Side-chain recognition in a minibinder for aspartate 1-decarboxylase 1

An exposed β-strand poses a mixed chemical problem. Its backbone offers hydrogen bonds with strict geometry, while nonpolar and charged side chains lie close together around it, and a partner must compensate for the water it displaces from the polar groups. Such a site on aspartate 1-decarboxylase 1 was the target for a helical minibinder of 75 residues. All structures and binding outcomes described here were computed, not measured.

Target sequence: MLRTVLLSKIHRATVTGACLEYMGSISLDAQLLAAAHILAFEQVHVVNLNNGARLITYAIEATAGSGAVVLNGAAARLAAPGDRVIVLAYGQGTTEELENHQPRVVHVDTGNRIVACV

Starting binder sequence: GKETPEDLVLTPEELEAMSDEEVLDFIRRLVEWQGYQHVKHSLIDYSPGGRDPKDLTDEELAEAYRKLGREKMSR

Predicted structure:
Amino acid sequence: MLRTVLLSKIHRATVTGACLEYMGSISLDAQLLAAAHILAFEQVHVVNLNNGARLITYAIEATAGSGAVVLNGAAARLAAPGDRVIVLAYGQGTTEELENHQPRVVHVDTGNRIVACV
Amino acid sequence: GKETPEDLVLTPEELEAMSDEEVLDFIRRLVEWQGYQHVKHSLIDYSPGGRDPKDLTDEELAEAYRKLGREKMSR
């Protein structure tokens, strides 16, 4: 029996851009993806704390160390630079696989630099 | 799921219990992961007098990180 659970999140990141003229996605600094163990093209949910929007999209890599958090395509309609967002990755496992599972939380500062993981 | 490197895992409870030396060791790991300039930019708003973290005493540097951690990991 498979369960869908939170694998990780990037907690309260700051949106750095919105690019309507690009393919629907979220561009994320490669250091954030690595810390959160989110793969390129992996499905993510994005929750916007400023306006309450929630969307489902996929992650693409931005330059490591750039601090980039950019919503692209239709997602750009749901955020503005400066908004605070949570990026969430979900996965599936059996109850046995998930017995000791702990979600990974990446905490960042206002420049999207890593403070710690919990 | 996948984990971050154990080097960067730190709960708020652990941070409050750590000695200054332990906090400085964690800061060194952050520098190794993302570079000094990033860590400097994270800490500068919590640094006394706005001084560069490299110019702080060990106690000042550890406290700057504790302030950053309290603010960013409690919300």

In the starting model, the binder's Leu8 and Leu10 paired backbone to backbone with target Cys117, while helices 2, 3 and 4 covered the target between His107 and Ala116. Each design was made from the running best, initially this sequence, and substitutions always refer to the binder.

Design 1. The substitution p.Arg75Gln changed the binder's last residue, whose backbone hydrogen-bonded to target His11. Relative to the running best, it strengthened the predicted association and was carried forward. Gln75 kept that bond and packed against target Arg12, perhaps because a neutral side chain could approach an arginine without repulsion.

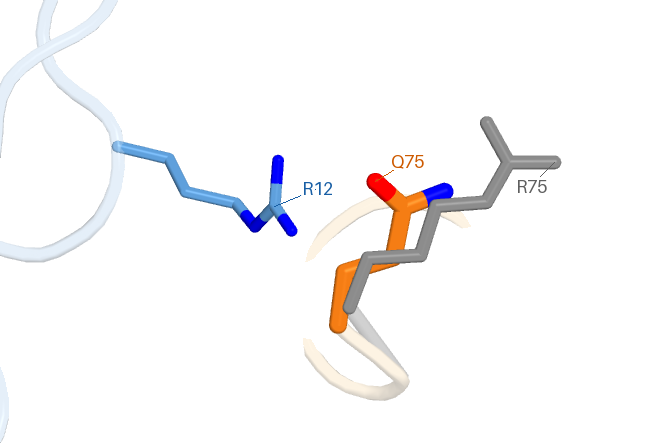
The p.Arg75Gln site beside target Arg12, with the old side chain gray, the new one orange and target residues blue. Each close-up shows one of several predicted models, with close polar atoms joined by dashes; some don't hold up in repeat predictions, and the text doesn't count them.

Design 2. In helix 3, p.Ser42Asn replaced a serine hydrogen-bonded to target Asp109 and Arg113. The model indicated a greatly weakened interface. No reliable placement of the binder emerged; the longer amide probably did not fit where the hydroxyl had.

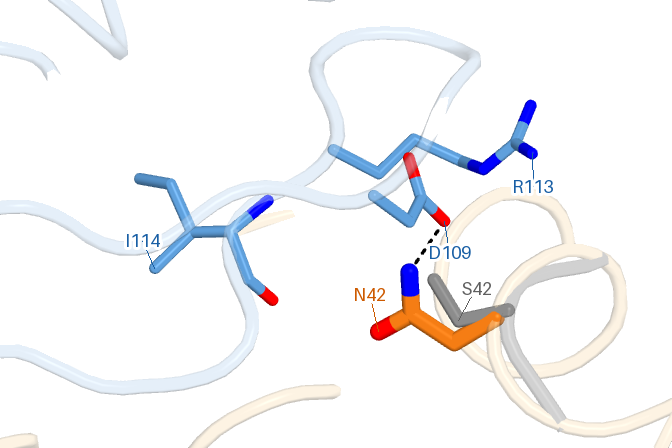
The p.Ser42Asn site with target Asp109, Arg113 and Ile114.

Design 3. The loop substitution p.Leu10Ile altered a residue paired through its backbone with target Cys117. The binder ended up with about the same predicted binding, and leucine was retained. Ile10 preserved the pairing and touched target Ala116, while binder Glu6 and Val9 also gained contacts, none of which brought a clear advantage.

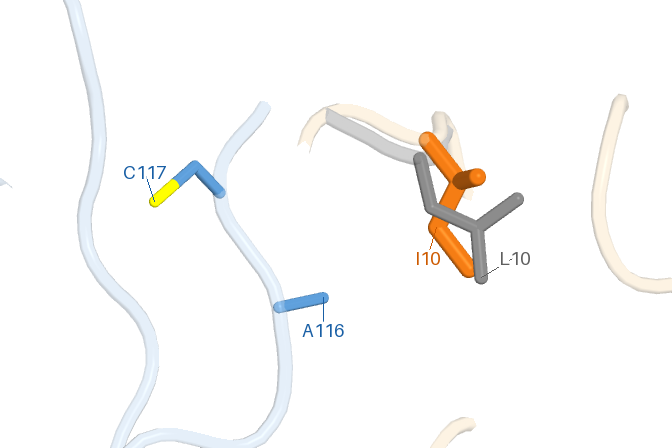
The p.Leu10Ile site with target Ala116 and Cys117.

Design 4. At the same backbone-paired position, p.Leu10Gln introduced an amide. With it in place, the binder was predicted to fall far short of the running best, and its position on the target became uncertain. Since isoleucine was tolerated, a nonpolar side chain may have been needed to seat the loop.

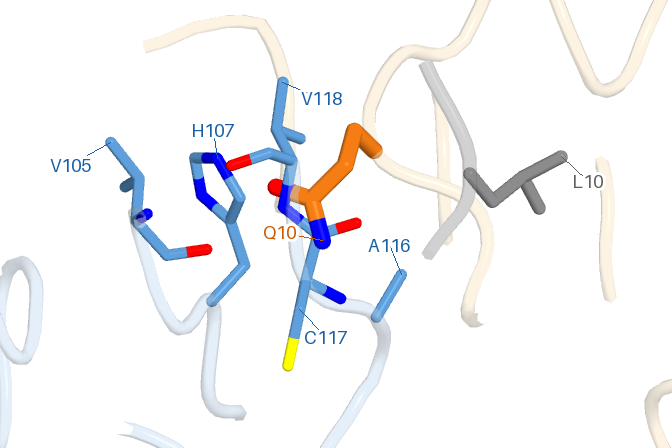
The p.Leu10Gln variant overlaid on the earlier pose, near target Ala116, Cys117 and Val118.

Design 5. The pair p.Gln34Leu/p.Ser42His replaced a helix 2 glutamine, which packed against target Ile114 and hydrogen-bonded to its backbone, and the serine bridging target Asp109 and Arg113. Predicted binding deteriorated sharply, leaving no dependable structure. Lost hydrogen bonds and crowding were plausible causes, but the two effects could not be separated.

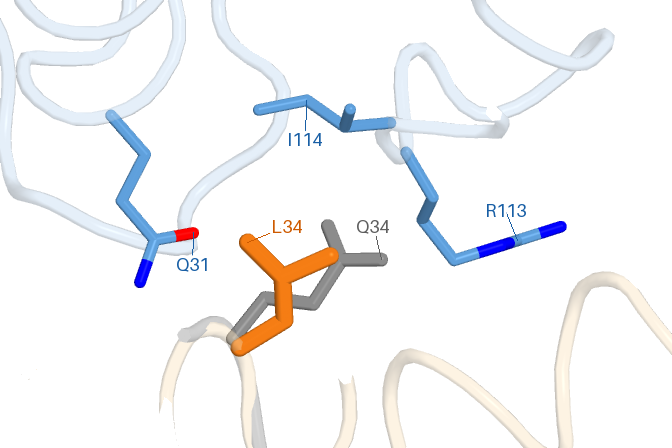
The p.Gln34Leu substitution overlaid on the earlier pose, with target Gln31, Arg113 and Ile114.

Design 6. The substitution p.Gln75Asn shortened the terminal side chain lying against target Arg12. Relative to the running best, it weakened the computed association. Asn75 kept the backbone bond to target His11 but lost the Arg12 contact, suggesting that reach mattered as well as neutrality.

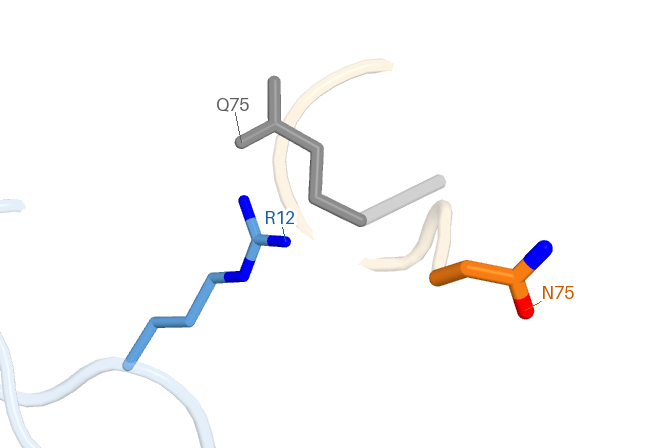
The p.Gln75Asn site with target Arg12.

Design 7. With p.Ser42Asp, a carboxylate replaced the hydroxyl bonded to target Asp109 and Arg113. The modelled interface was far weaker, and no bound arrangement could be trusted. Any attraction to Arg113 was probably outweighed by added bulk and repulsion from Asp109.

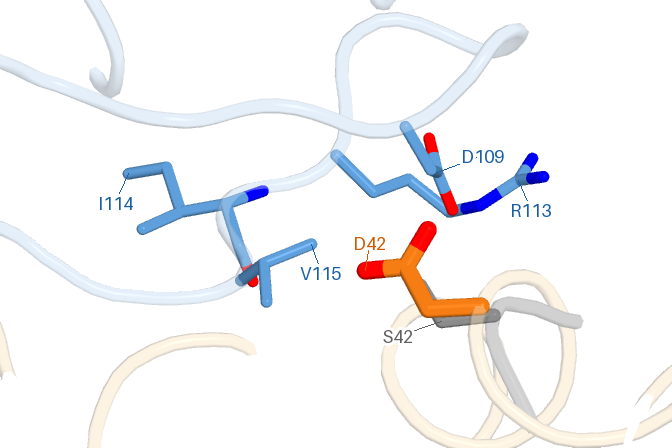
The p.Ser42Asp variant overlaid on the earlier pose, near target Asp109 and Arg113.

Design 8. The pair p.Val9Ile/p.Gln34Ile changed a loop valine that grazed target Arg104 and Cys117, and the glutamine bonded to the backbone of target Ile114. The binder ended up with far worse predicted binding and no well-defined position. Isoleucine's side chain could not supply that hydrogen bond, a likely cost, although neither substitution was tested alone.

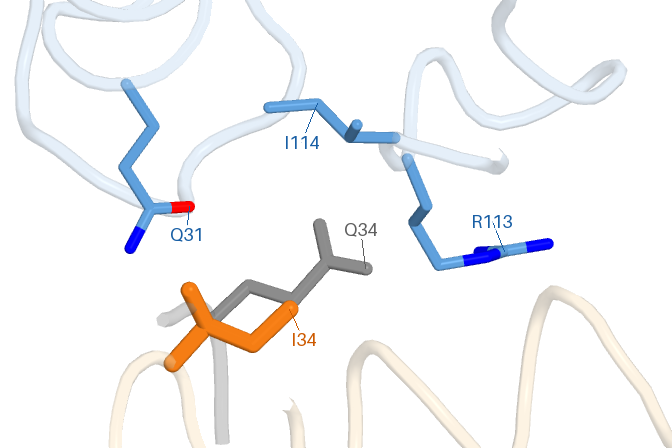
The p.Gln34Ile substitution overlaid on the earlier pose, with target Gln31, Arg113 and Ile114.

Design 9. In helix 4, p.Lys72Val replaced a lysine that lay against target Asp109 and Val115 and bonded through its backbone to target His107. The binder was predicted to outbind the running best, and valine was kept. Val72 packed against His107 and Val115, and binder Glu6 gained a salt bridge to target Arg104. A compact nonpolar group apparently suited this patch better than a flexible cation.

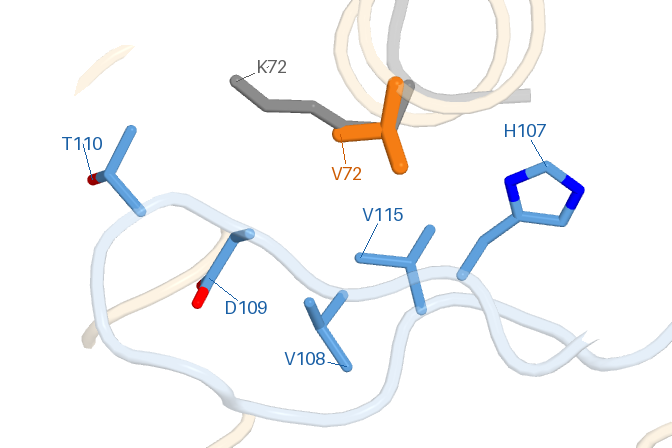
The p.Lys72Val site with target His107, Asp109 and Val115.

Design 10. The pair p.His38Ala/p.His41Glu removed two helix 3 histidines that touched target Arg113; His38 also contacted target Gly65 and bonded to its backbone. Predicted binding improved, and both substitutions were carried forward. Both new residues packed against Arg113, Ala38 adding a hydrogen bond from its backbone and Glu41 a salt bridge. Extra room or complementary charge could have explained the gain.

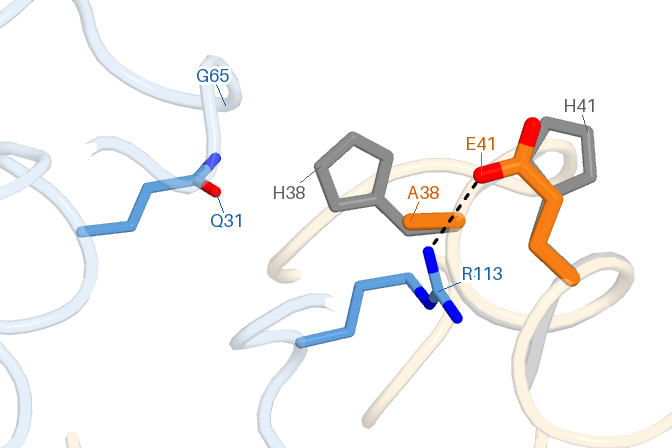
The p.His38Ala/p.His41Glu sites with target Gln31, Gly65 and Arg113.

Design 11. The substitution p.Leu30Tyr enlarged a helix 2 residue in faint contact with target Ile114 and Val115. It greatly weakened the predicted association relative to the running best. The complex could not be modelled reliably, but the ring may have crowded the target strand or the binder's own core.

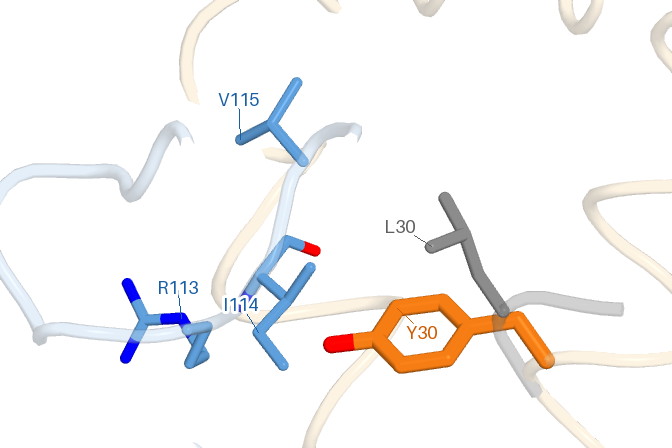
The p.Leu30Tyr variant overlaid on the earlier pose, with target Arg113, Ile114 and Val115.

Design 12. With p.Ser42Thr, the residue bridging target Asp109 and Arg113 kept its hydroxyl and acquired a methyl group. The model indicated a weaker interface. Thr42 touched both partners but hydrogen-bonded to neither, suggesting that even this small addition misaligned the hydroxyl.

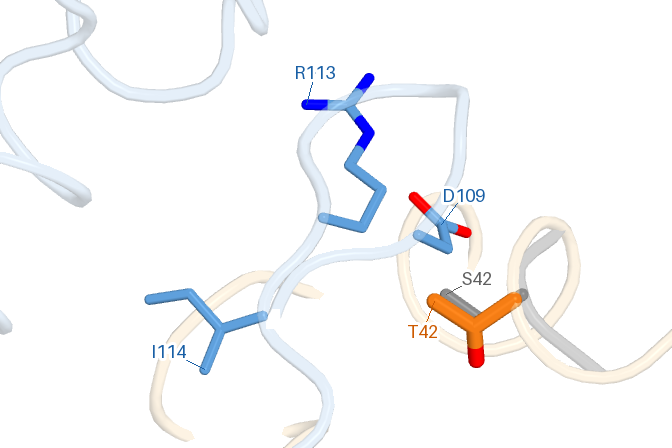
The p.Ser42Thr site with target Asp109, Arg113 and Ile114.

Design 13. In helix 4, p.Leu68Lys replaced a leucine resting on target Val115. The binder ended up binding worse in the prediction. Lys68 retained that contact and formed a salt bridge with target Asp109, but binder Ser42 lost its bond to target Arg113. The new ion pair may have disturbed a more valuable polar network.

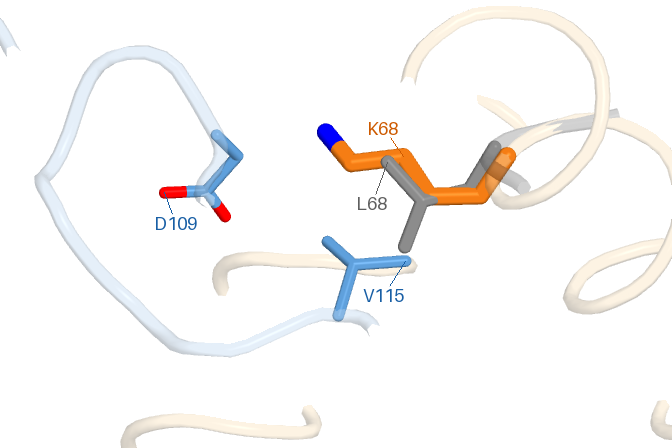
The p.Leu68Lys site with target Asp109 and Val115.

Design 14. Further along helix 4, p.Met73Lys changed a residue packed against target His107. With lysine in place, the binder was expected to underperform the running best by a wide margin. Its placement was unresolved; the cost of partly burying a charge was one possible explanation.

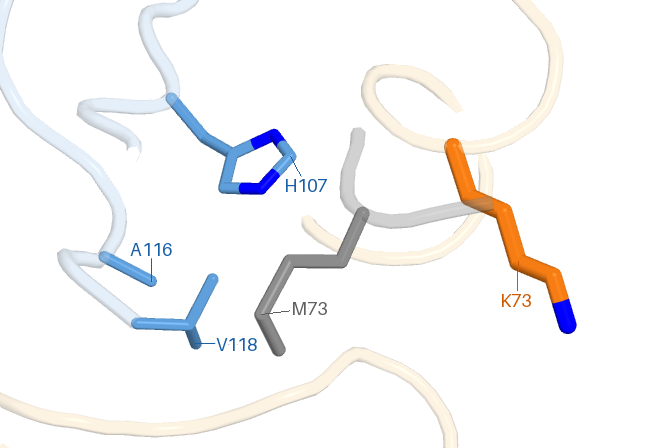
The p.Met73Lys site with target His107, Ala116 and Val118.

Design 15. The substitution p.Gly69Tyr put an aromatic ring on helix 4, where glycine had scarcely reached target Val115. Computed binding improved, and tyrosine was carried forward. Tyr69 packed against target Ala116, binder Met73 reached target Val118, and binder Gln75 hydrogen-bonded to target Arg84. The ring probably filled vacant space, and replacing glycine may also have steadied the helix.

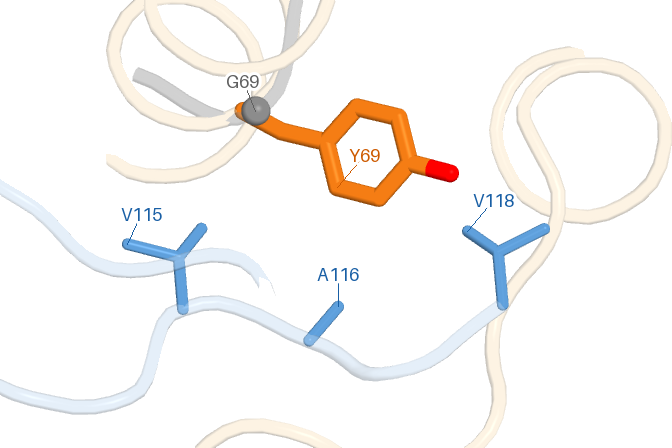
The p.Gly69Tyr site with target Val115, Ala116 and Val118.

Design 16. Near the amino terminus, p.Glu3Val changed a loop residue with no persistent target contact. Relative to the running best, it strengthened the predicted association and was kept. Val3 likewise made no lasting contact, although binder Val9 now packed against target Cys117 and binder Tyr69 against target Val115. The contacts did not reveal how position 3 exerted its effect.

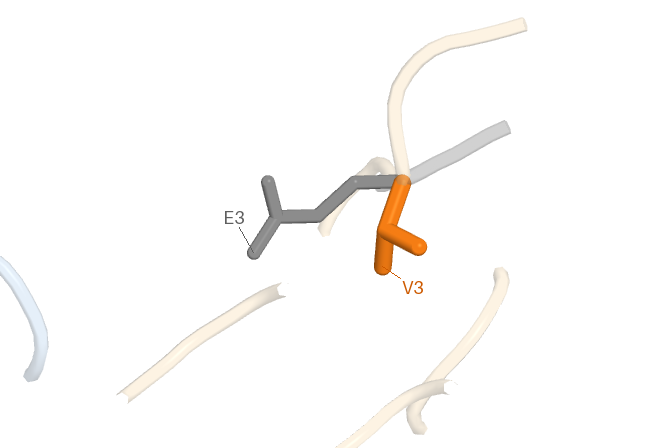
The p.Glu3Val site, with no target residue near enough to be drawn.

Design 17. With p.Ala38Trp, an indole was added to the helix 3 residue that touched target Arg113 and bonded to it through its backbone. The modelled interface weakened. Trp38 still touched Arg113 and hydrogen-bonded to target Asp109, but Arg113 lost its packing with binder Glu41 and its bond to binder Ser42. The large ring seemed to make its contact at its neighbors' expense.

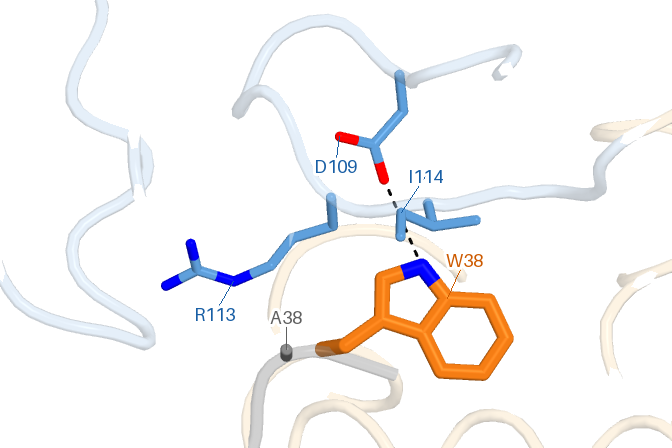
The p.Ala38Trp site with target Asp109, Arg113 and Ile114.

Design 18. The pair p.Thr11Asp/p.Phe26Leu altered a loop threonine that brushed target Val118 and a helix 2 phenylalanine packed against target Ala116. Predicted binding ended up far worse. Neither new residue held a target contact, and binder Tyr69 lost target Val115, although binder Leu8 and Pro12 gained packing. Removing the ring may have loosened the nonpolar interface, but the added charge could also have contributed.

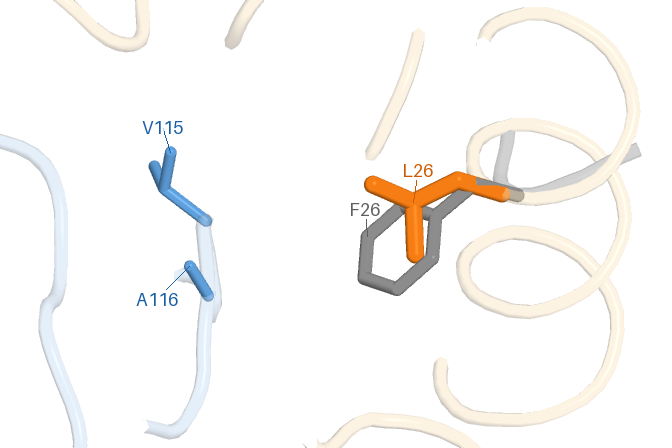
The p.Phe26Leu site with target Val115 and Ala116.

Design 19. In helix 4, p.Tyr65Phe removed the hydroxyl from a tyrosine that packed against target Val115 and hydrogen-bonded to its backbone. In the model, the binder appeared to match the running best, and tyrosine was retained. Phe65 kept only the packing, implying that the hydrogen bond had added little.

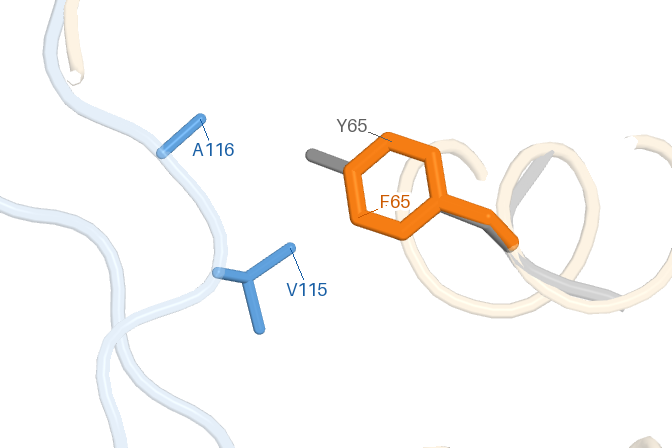
The p.Tyr65Phe site with target Val115 and Ala116.

The best overall was design 16, which carried p.Glu3Val/p.His38Ala/p.His41Glu/p.Gly69Tyr/p.Lys72Val/p.Arg75Gln. It was predicted to bind far better than the start, and its interface was modelled with confidence.

Final binder sequence: GKVTPEDLVLTPEELEAMSDEEVLDFIRRLVEWQGYQAVKESLIDYSPGGRDPKDLTDEELAEAYRKLYREVMSQ

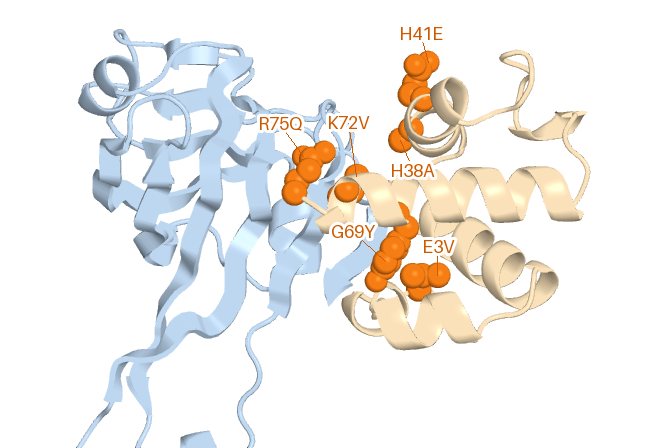
The final complex, with the target pale blue, the binder pale orange and side chains that differ from the start as orange spheres.

The predictions favored a binder that paired its backbone with target Cys117 through positions 8 and 10, with an aliphatic side chain at 10, and covered the target from Ile114 to Val118 with nonpolar groups. These came from aromatic rings at 26, 65 and 69, leucines at 30 and 68, valine at 72 and methionine at 73. Beside that patch, they favored serine at 42 to bridge target Asp109 and Arg113, with alanine at 38 and glutamate at 41 taken together, although the glutamate's salt bridge was absent from the final model. Glutamine at 75 reached target Arg12 and Arg84, and glutamine at 34, replaced only in pairs, bonded to the backbone of target Ile114. The predictions disfavored every larger residue tried at 42, bulky rings at 30 and 38, glutamine at 10, and lysine at 68 or 73. New polar contacts did not pay when they came at the cost of the bond between binder Ser42 and target Arg113.